# Mutating a minibinder against sulfurtransferase TusB

The target was sulfurtransferase TusB from Desulfovibrionaceae.

Target sequence: MEQVLVKVYGSITPADDALLRAAQSVAEEAVSLSGDMLLVSHEGIYFMMEDFLAAIKPCLRAGCEGRIDYIDVDEWTLTRYWIRDGIITHSTAGLNHVMDHSGH

Starting binder: MSKKEILRLVKKILRKPSGSAEEKAEDFIKVLEKMPEEDKEFGEEMKKKLKSAKTSKEYQKIFNEIYIVMKILAQ

Co-folded model of the target and the binder:
């Protein structure tokens, strides 16, 4: 196993075959369907997050909702993507900042 | 630029959530241009592969190869 630099976890619901195929076109080994939920699970040296979001965006319809967490393991940061009604927003926060409050 | 610094830049490109595969490939090409002379052939080979890649799977394989080889070279 190579060093883990990135961790990505999340889900999108409801998901259909078109959404799954779009997600698989970028990240085939990281995605699966569980019922009507698309699951994303990846640990490795990289994940093509921008390409992934661009591929799935046309398949996100009104009523689709989800959340995907992207962790940069070296910087210890979390970028959280929210999906609501086909719109994707995100924010990034440093996980060390939380730890600094506890360990000064 | 040292090979350890090149490896650090390679890891930084890989870790960022932003940037398309094509944009990351451009960043890798810039970093690979800074390879020291003893490893110039590897740098040129990887730049050629990056310029010819078309699919996500192709980029993924090339990015993996750059990372793995740079880990070895930077030891």
């Amino acid at each position: 196993m190579e060093q883990v630099l990135v961790k990505v976890y999340g889900s999108i619901t409801p998901a259909d075959d078109a959404l799954l195929r779009a997600a698989q076109s970028v990240a085939e080994e990281a995605v699966s369907l569980s019922g009507d939920m698309l699951l994303v699970s990846h640990e490795g040296i990289y994940f093509m997050m921008e390409d992934f979001l661009a591929a799935i965006k046309p398949c996100l319809r009104a009523g689709c909702e989800g959340r995907i967490d992207y962790i940069d393991v070296d910087e210890w940061t979390l970028t959280r993507y929210w999906i609501r009604d086909g719109i994707i927003t995100h924010s990034t926060a440093g996980l060390n900042h939380v730890m600094d409050h506890s360990g000064h | 630029m040292s090979k350890k610094e090149i490896l650090r830049l390679v890891k930084k490109i890989l870790r960022k959530p932003s940037g398309s595969a094509e944009e990351k490939a451009e960043d890798f090409i810039k970093v690979l241009e800074k390879m020291p002379e003893e490893d110039k052939e590897f740098g040129e080979e990887m730049k050629k592969k990056l310029k010819s890649a078309k699919t996500s799977k192709e980029y993924q394989k090339i990015f993996n190869e750059i990372y793995i080889v740079m880990k070895i070279l930077a030891q």

Every structure and effect described here was computed, not measured.

## Candidate 1: Y67F

With Y67F, predicted binding held about steady against the starting design, which remained the reference. On binder helix 4, Y67 had hydrogen-bonded to target Q3 and rested against target L5 and I45. Phenylalanine, lacking the hydroxyl, lost the bond but kept the packing, so the hydroxyl appeared dispensable here.

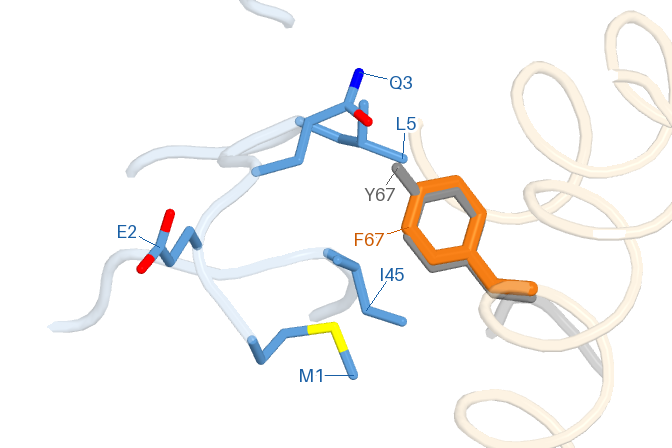
Y67F near target M1, E2, Q3, L5 and I45, with the old side chain gray, the new one orange and target residues blue. Throughout, dashed lines are the polar contacts of just the one model drawn; the text follows the consensus of the predictions, so the two can differ.

## Candidate 2: A21V and I68A

A21V and I68A, applied together, yielded a looser binder in the prediction. On helix 2, V21 kept alanine's contact with target M48 and its backbone hydrogen bond to target D51, while also pressing against D51. Position 68 on helix 4 had no stable target contact either way, though binder N64 lost its contact with target I45. Crowding at 21 or poorer internal support at 68 could have been responsible.

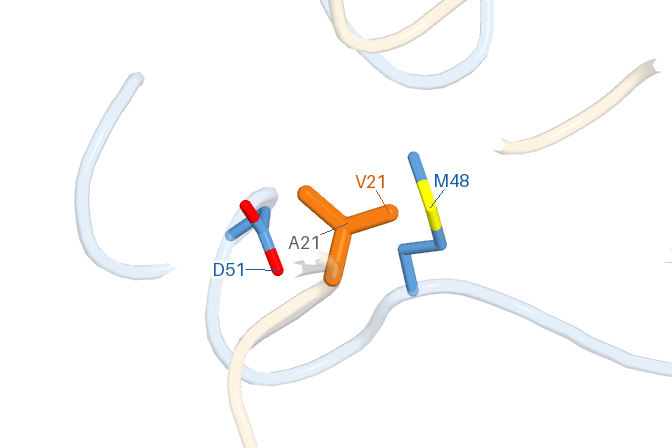
A21V beside target M48 and D51.

## Candidate 3: P17L and Q60M

Compared with the reference, the P17L and Q60M variant was predicted to bind far more weakly. Binder loop residue P17 had sat against target Y70, while Q60 on helix 4 had only grazed target Y46 and M48. The variant could not be placed reliably on the target. Proline restricts the backbone, so losing it may have loosened the loop, but neither mutation was tested alone.

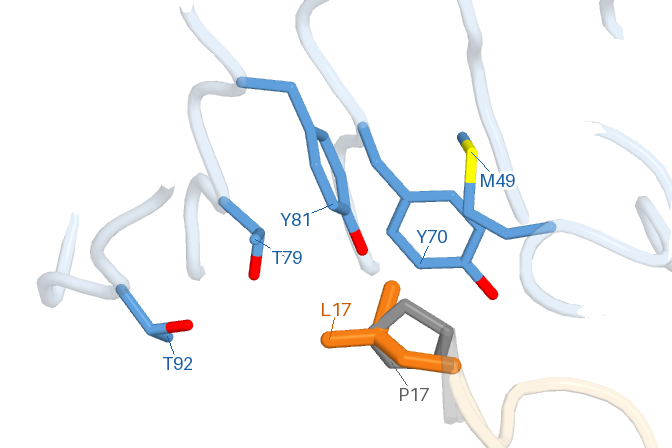
P17L among target M49, Y70, T79, Y81 and T92.

## Candidate 4: R15Y and A21R

Predicted affinity with R15Y and A21R showed a steep decline from the reference, and no dependable complex emerged. On helix 1, R15 had formed salt bridges with target D72, D74 and E75, which neutral tyrosine could not reproduce. Arginine at binder position 21 also added bulk where alanine had met target M48. Either change might have disrupted the fit.

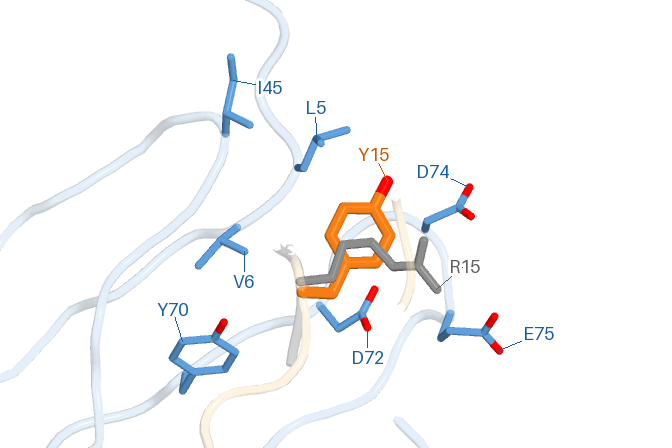
R15Y with target L5, Y70, D72, D74 and E75.

## Candidate 5: K11R and K71M

Once K11R and K71M were introduced, modelled binding became neither tighter nor weaker. On helix 1, R11 preserved lysine's packing against target L5 and salt bridge to target D74, and added a hydrogen bond to target Q3. Position 71 on helix 4 only brushed the target with either side chain. The extra bond brought no evident net benefit, and the pair was not kept.

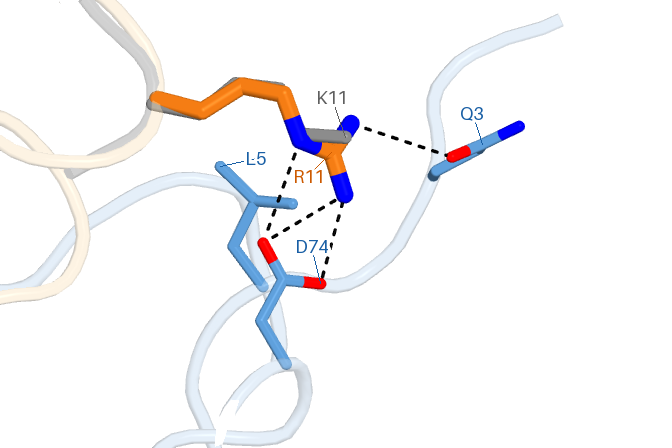
K11R near target Q3, L5 and D74.

## Candidate 6: L14R and K16E

L14R and K16E were tried next, and predicted binding dropped sharply, leaving no trustworthy arrangement to inspect. L14 on helix 1 had nestled against target L5 and Y46, a largely hydrophobic setting that probably suited arginine poorly. Binder loop residue K16 had bonded to target Y70 through its backbone, but reversing its charge near an acidic surface could also have hurt.

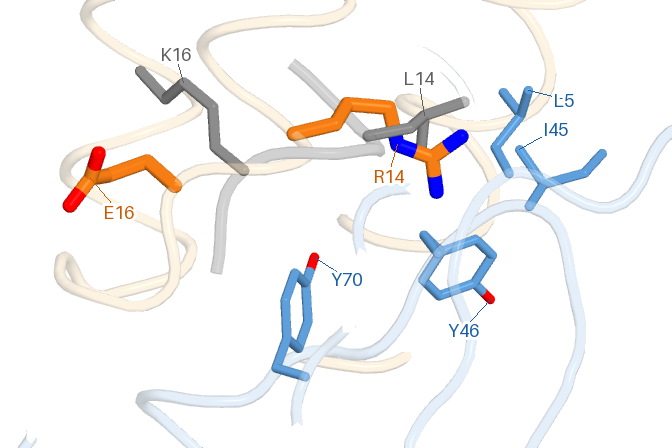
L14R and K16E with target L5, I45, Y46 and Y70.

## Candidate 7: R15H and G19H

Applying R15H and G19H gave a binder computed to hold the target more loosely. Binder H15 still touched target L5, D72 and D74 and gained a hydrogen bond to the target I45 backbone, but the salt bridges vanished. In the binder loop, H19 lost glycine's backbone bond to target E50. Contacts gained elsewhere, including binder K24 against target M48, apparently did not compensate.

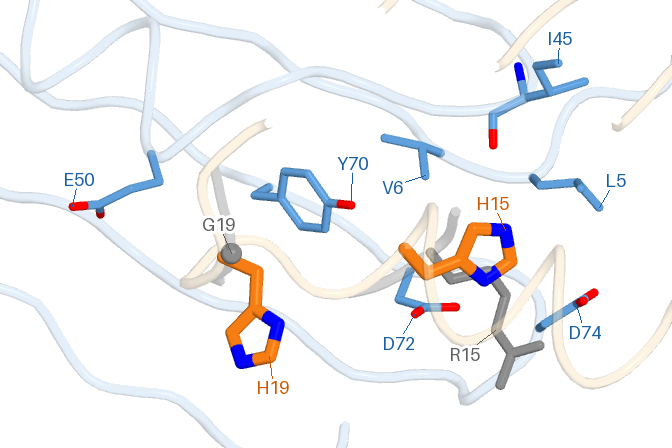
R15H and G19H with target L5, I45, E50, Y70, D72 and D74.

## Candidate 8: S18N and G19D

Set against the reference, the S18N and G19D variant was predicted to bind more tightly, and it became the new reference. In the binder loop, S18 had merely skimmed target E50, whereas the N18 amide hydrogen-bonded to target Y81 and H90. D19 gave up glycine's backbone bond to target E50, but binder P17 now bonded to E50, backbone to backbone.

Elsewhere, binder R15 gained contact with target V6 and binder K24 with target M48, while the losses included binder K11's salt bridge to target D74. The new amide bonds offered a plausible explanation, although the two mutations' contributions could not be separated.

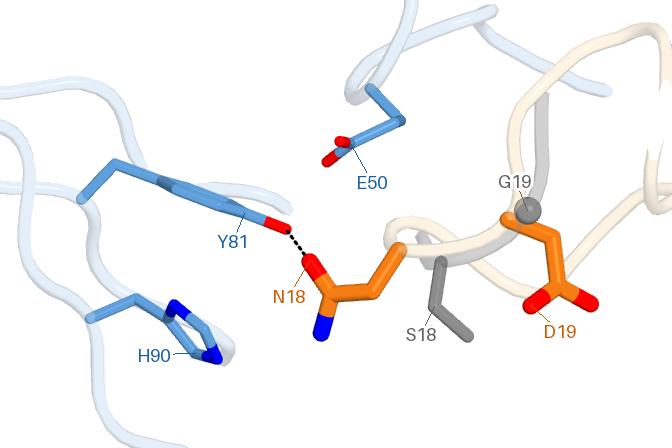
S18N and G19D near target E50, Y81 and H90.

## Candidate 9: K11R and N18K

For K11R with N18K, expected affinity fell far below the new reference. Binder R11 made the same contacts as lysine, with target Q3 and L5. Binder K18 lay against target H90 but lost asparagine's hydrogen bonds to Y81 and H90. Since K11R had been tolerated in an earlier pair, the lost loop bonds seemed the likelier cause.

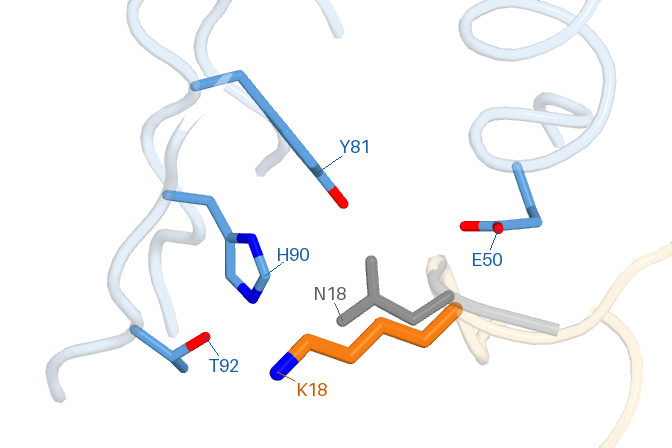
N18K with target E50, Y81, H90 and T92.

## Candidate 10: L14E

Once L14E was introduced, the design became a much weaker binder in the prediction, with no reliable placement on the target. Binder L14 had leaned on target Y46. This single mutation showed that the position mattered in its own right, probably because a carboxylate is costly to remove from water and a poor substitute for leucine against an aromatic ring.

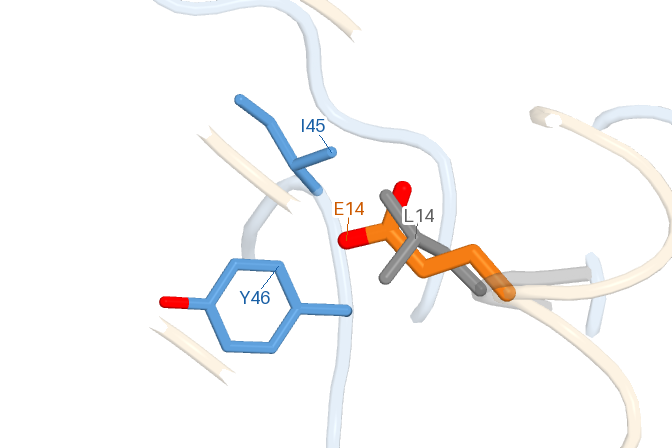
L14E beside target I45 and Y46.

## Candidate 11: D19R

When D19R was tried, modelled binding dropped. Both side chains at this binder loop position made only glancing contact with target E50, so the opposite charge earned no salt bridge. Farther away, binder K24, S56 and K57 lost contacts with target M48, D51 and Q24, respectively. The local contacts did not explain the decline, though the distant losses suggested a shift in how the binder sat.

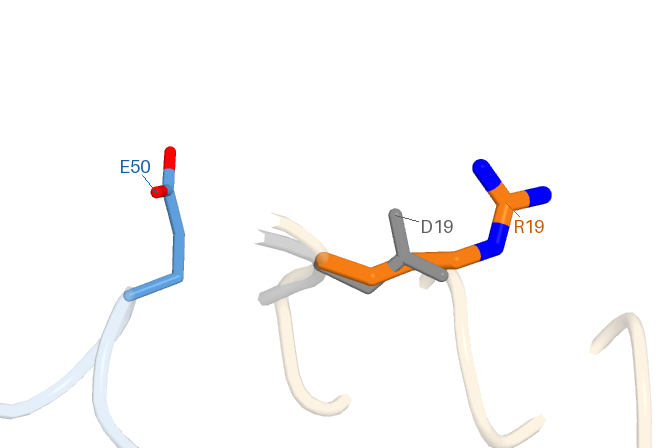
D19R near target E50.

## Candidate 12: N64D

N64D, applied to the reference, yielded a tighter predicted binder and was carried forward alongside S18N and G19D. On helix 4, both asparagine and aspartate hydrogen-bonded to target Y46 and packed against it, and neighboring binder F63 now joined that packing. A carboxylate can accept a stronger hydrogen bond than a similarly sized amide, which may have settled the helix against the tyrosine.

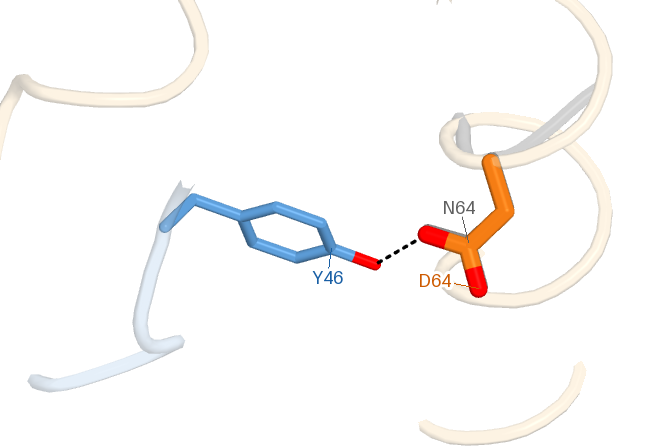
N64D beside target Y46.

## Candidate 13: K16S and S20T

Versus the updated reference, the K16S and S20T variant was expected to bind more weakly. Binder loop position 16 stayed at the fringe of target Y70, while T20 made firmer contact with target E50 than serine had. However, binder N18 lost its bond to target Y81, and binder R15 its contact with target V6. Branched threonine may have distorted the loop, or the lost positive charge may have mattered.

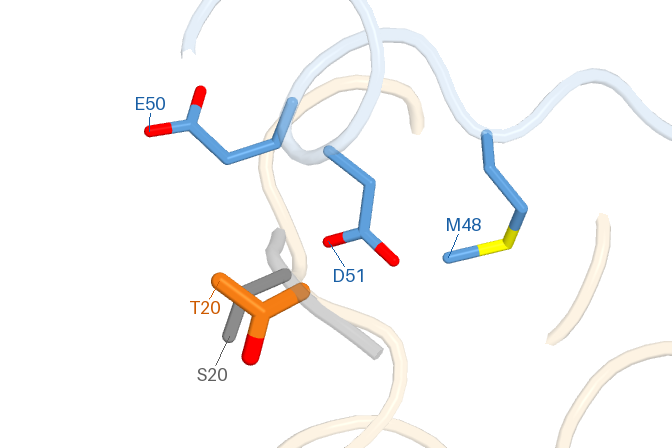
S20T with target M48, E50 and D51.

## Candidate 14: Y67R

Computed affinity for Y67R showed no real departure from the reference, so tyrosine stayed. By this stage, binder Y67 hydrogen-bonded to target E2 and lay against E2 and I45. Arginine formed a salt bridge with E2 and retained the I45 contact, although binder K11 and F63 lost their packing against target L5 and Y46, respectively. The gains and losses may have cancelled.

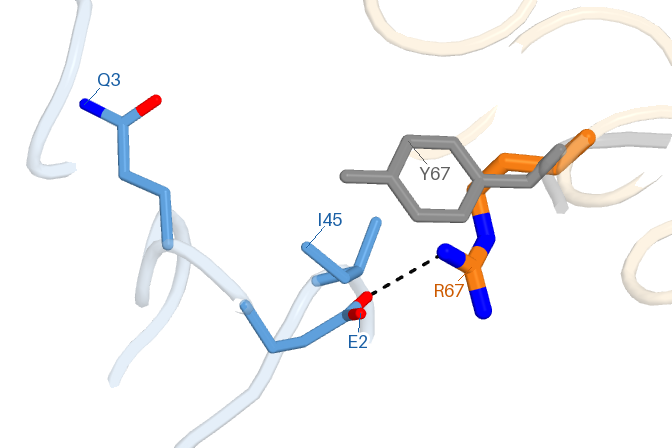
Y67R near target E2, Q3 and I45.

## Candidate 15: Y67G

With Y67G in place, the binder became weaker by prediction. Glycine kept none of tyrosine's contacts with target E2 and I45, and binder F63 lost its packing against target Y46. Phenylalanine and arginine had both been tolerated, suggesting that this position needed enough side chain to reach I45. Glycine may also have destabilized helix 4.

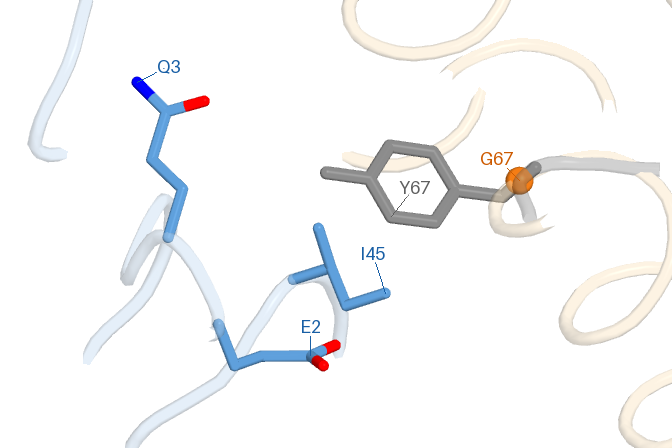
Y67G near target E2, Q3 and I45.

## Candidate 16: K11R and S20T

K11R was tried with S20T, and computed binding dropped. Binder position 11 still rested on target L5, and position 20 still only grazed target M48, E50 and D51, so the contacts offered no explanation. S20T had now appeared in two declining pairs, which cast suspicion on it without isolating it.

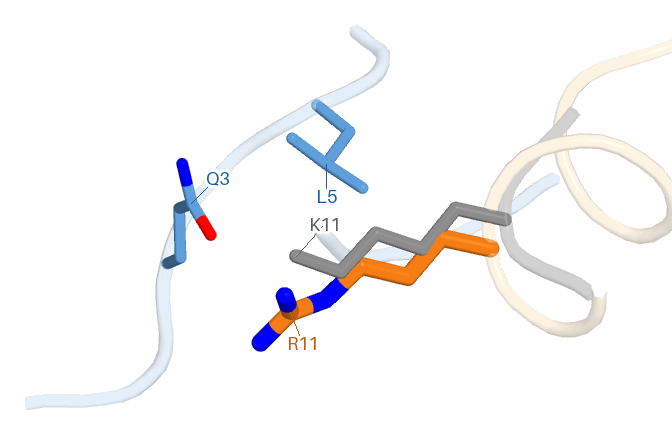
K11R beside target Q3 and L5.

## Candidate 17: F63M

F63M produced a binder predicted to be about equivalent to the reference, and it was not adopted. On helix 4, F63 had packed against target Y46 and M48, whereas methionine scarcely reached M48. Binder Q60 also lost its backbone bond to target Y46, while binder A21 gained contact with target M48. The ring seemed less important than its contacts implied.

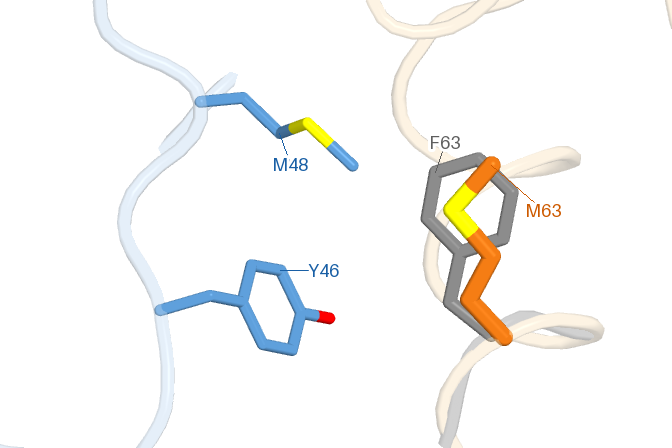
F63M with target Y46 and M48.

## Candidate 18: K16R and K57D

Next to the reference, the K16R and K57D variant bound more weakly in the prediction. Binder position 16 kept its charge and its marginal contact with target Y70. On helix 4, K57 had formed a salt bridge with target E28, bonded to the target Q24 backbone and touched target S25. Short, negative aspartate lost all of these, making K57D the more probable cause.

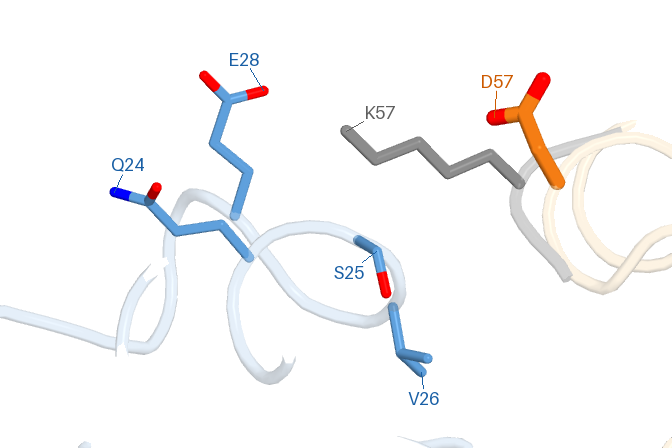
K57D near target Q24, S25, V26 and E28.

## Candidate 19: R15H

Modelled affinity with R15H alone declined from the reference. Binder H15 kept the contact with target V6 and the backbone bond to target Y70, and added a bond to the target I45 backbone. It lost the packing against target L5, D72 and D74 and the salt bridges to D72, D74 and E75. Shorter and mostly neutral, histidine apparently could not serve that acidic cluster.

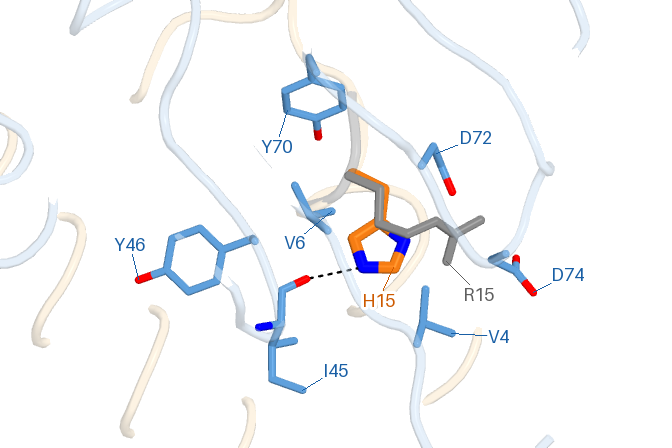
R15H with target V6, I45, Y70, D72 and D74.

## The final design and what TusB wanted

The best design was candidate 12, which carried S18N, G19D and N64D. It was predicted to bind more tightly than the start, with a confidently modelled interface.

Final binder: MSKKEILRLVKKILRKPNDSAEEKAEDFIKVLEKMPEEDKEFGEEMKKKLKSAKTSKEYQKIFDEIYIVMKILAQ

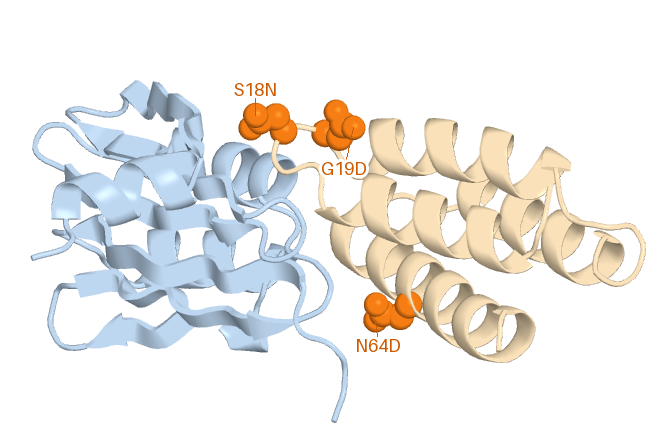
The final complex, with the target pale blue, the binder pale orange and the side chains changed by S18N, G19D and N64D as orange spheres.

On binder helix 1, the predictions favored hydrophobic L14 against target Y46 and long, positive R15 against target D72, D74 and E75. In the loop, they favored P17 against target Y70 and the N18 and D19 pair, with the amide bonding to target Y81. On helix 4, they favored positive K57 near target E28, the D64 carboxylate at target Y46, and a side chain at 67 large enough to reach target I45. Binder position 63 tolerated methinine-sized flexibility in place of a ring, as F63M showed.

The predictions argued against glutamate at binder position 14, histidine at 15, arginine at 19 and glycine at 67. Less directly, because the evidence came from pairs, they also discouraged arginine at 14, tyrosine at 15, leucine at 17, lysine at 18, threonine at 20, larger residues at 21 and a negative charge at 57.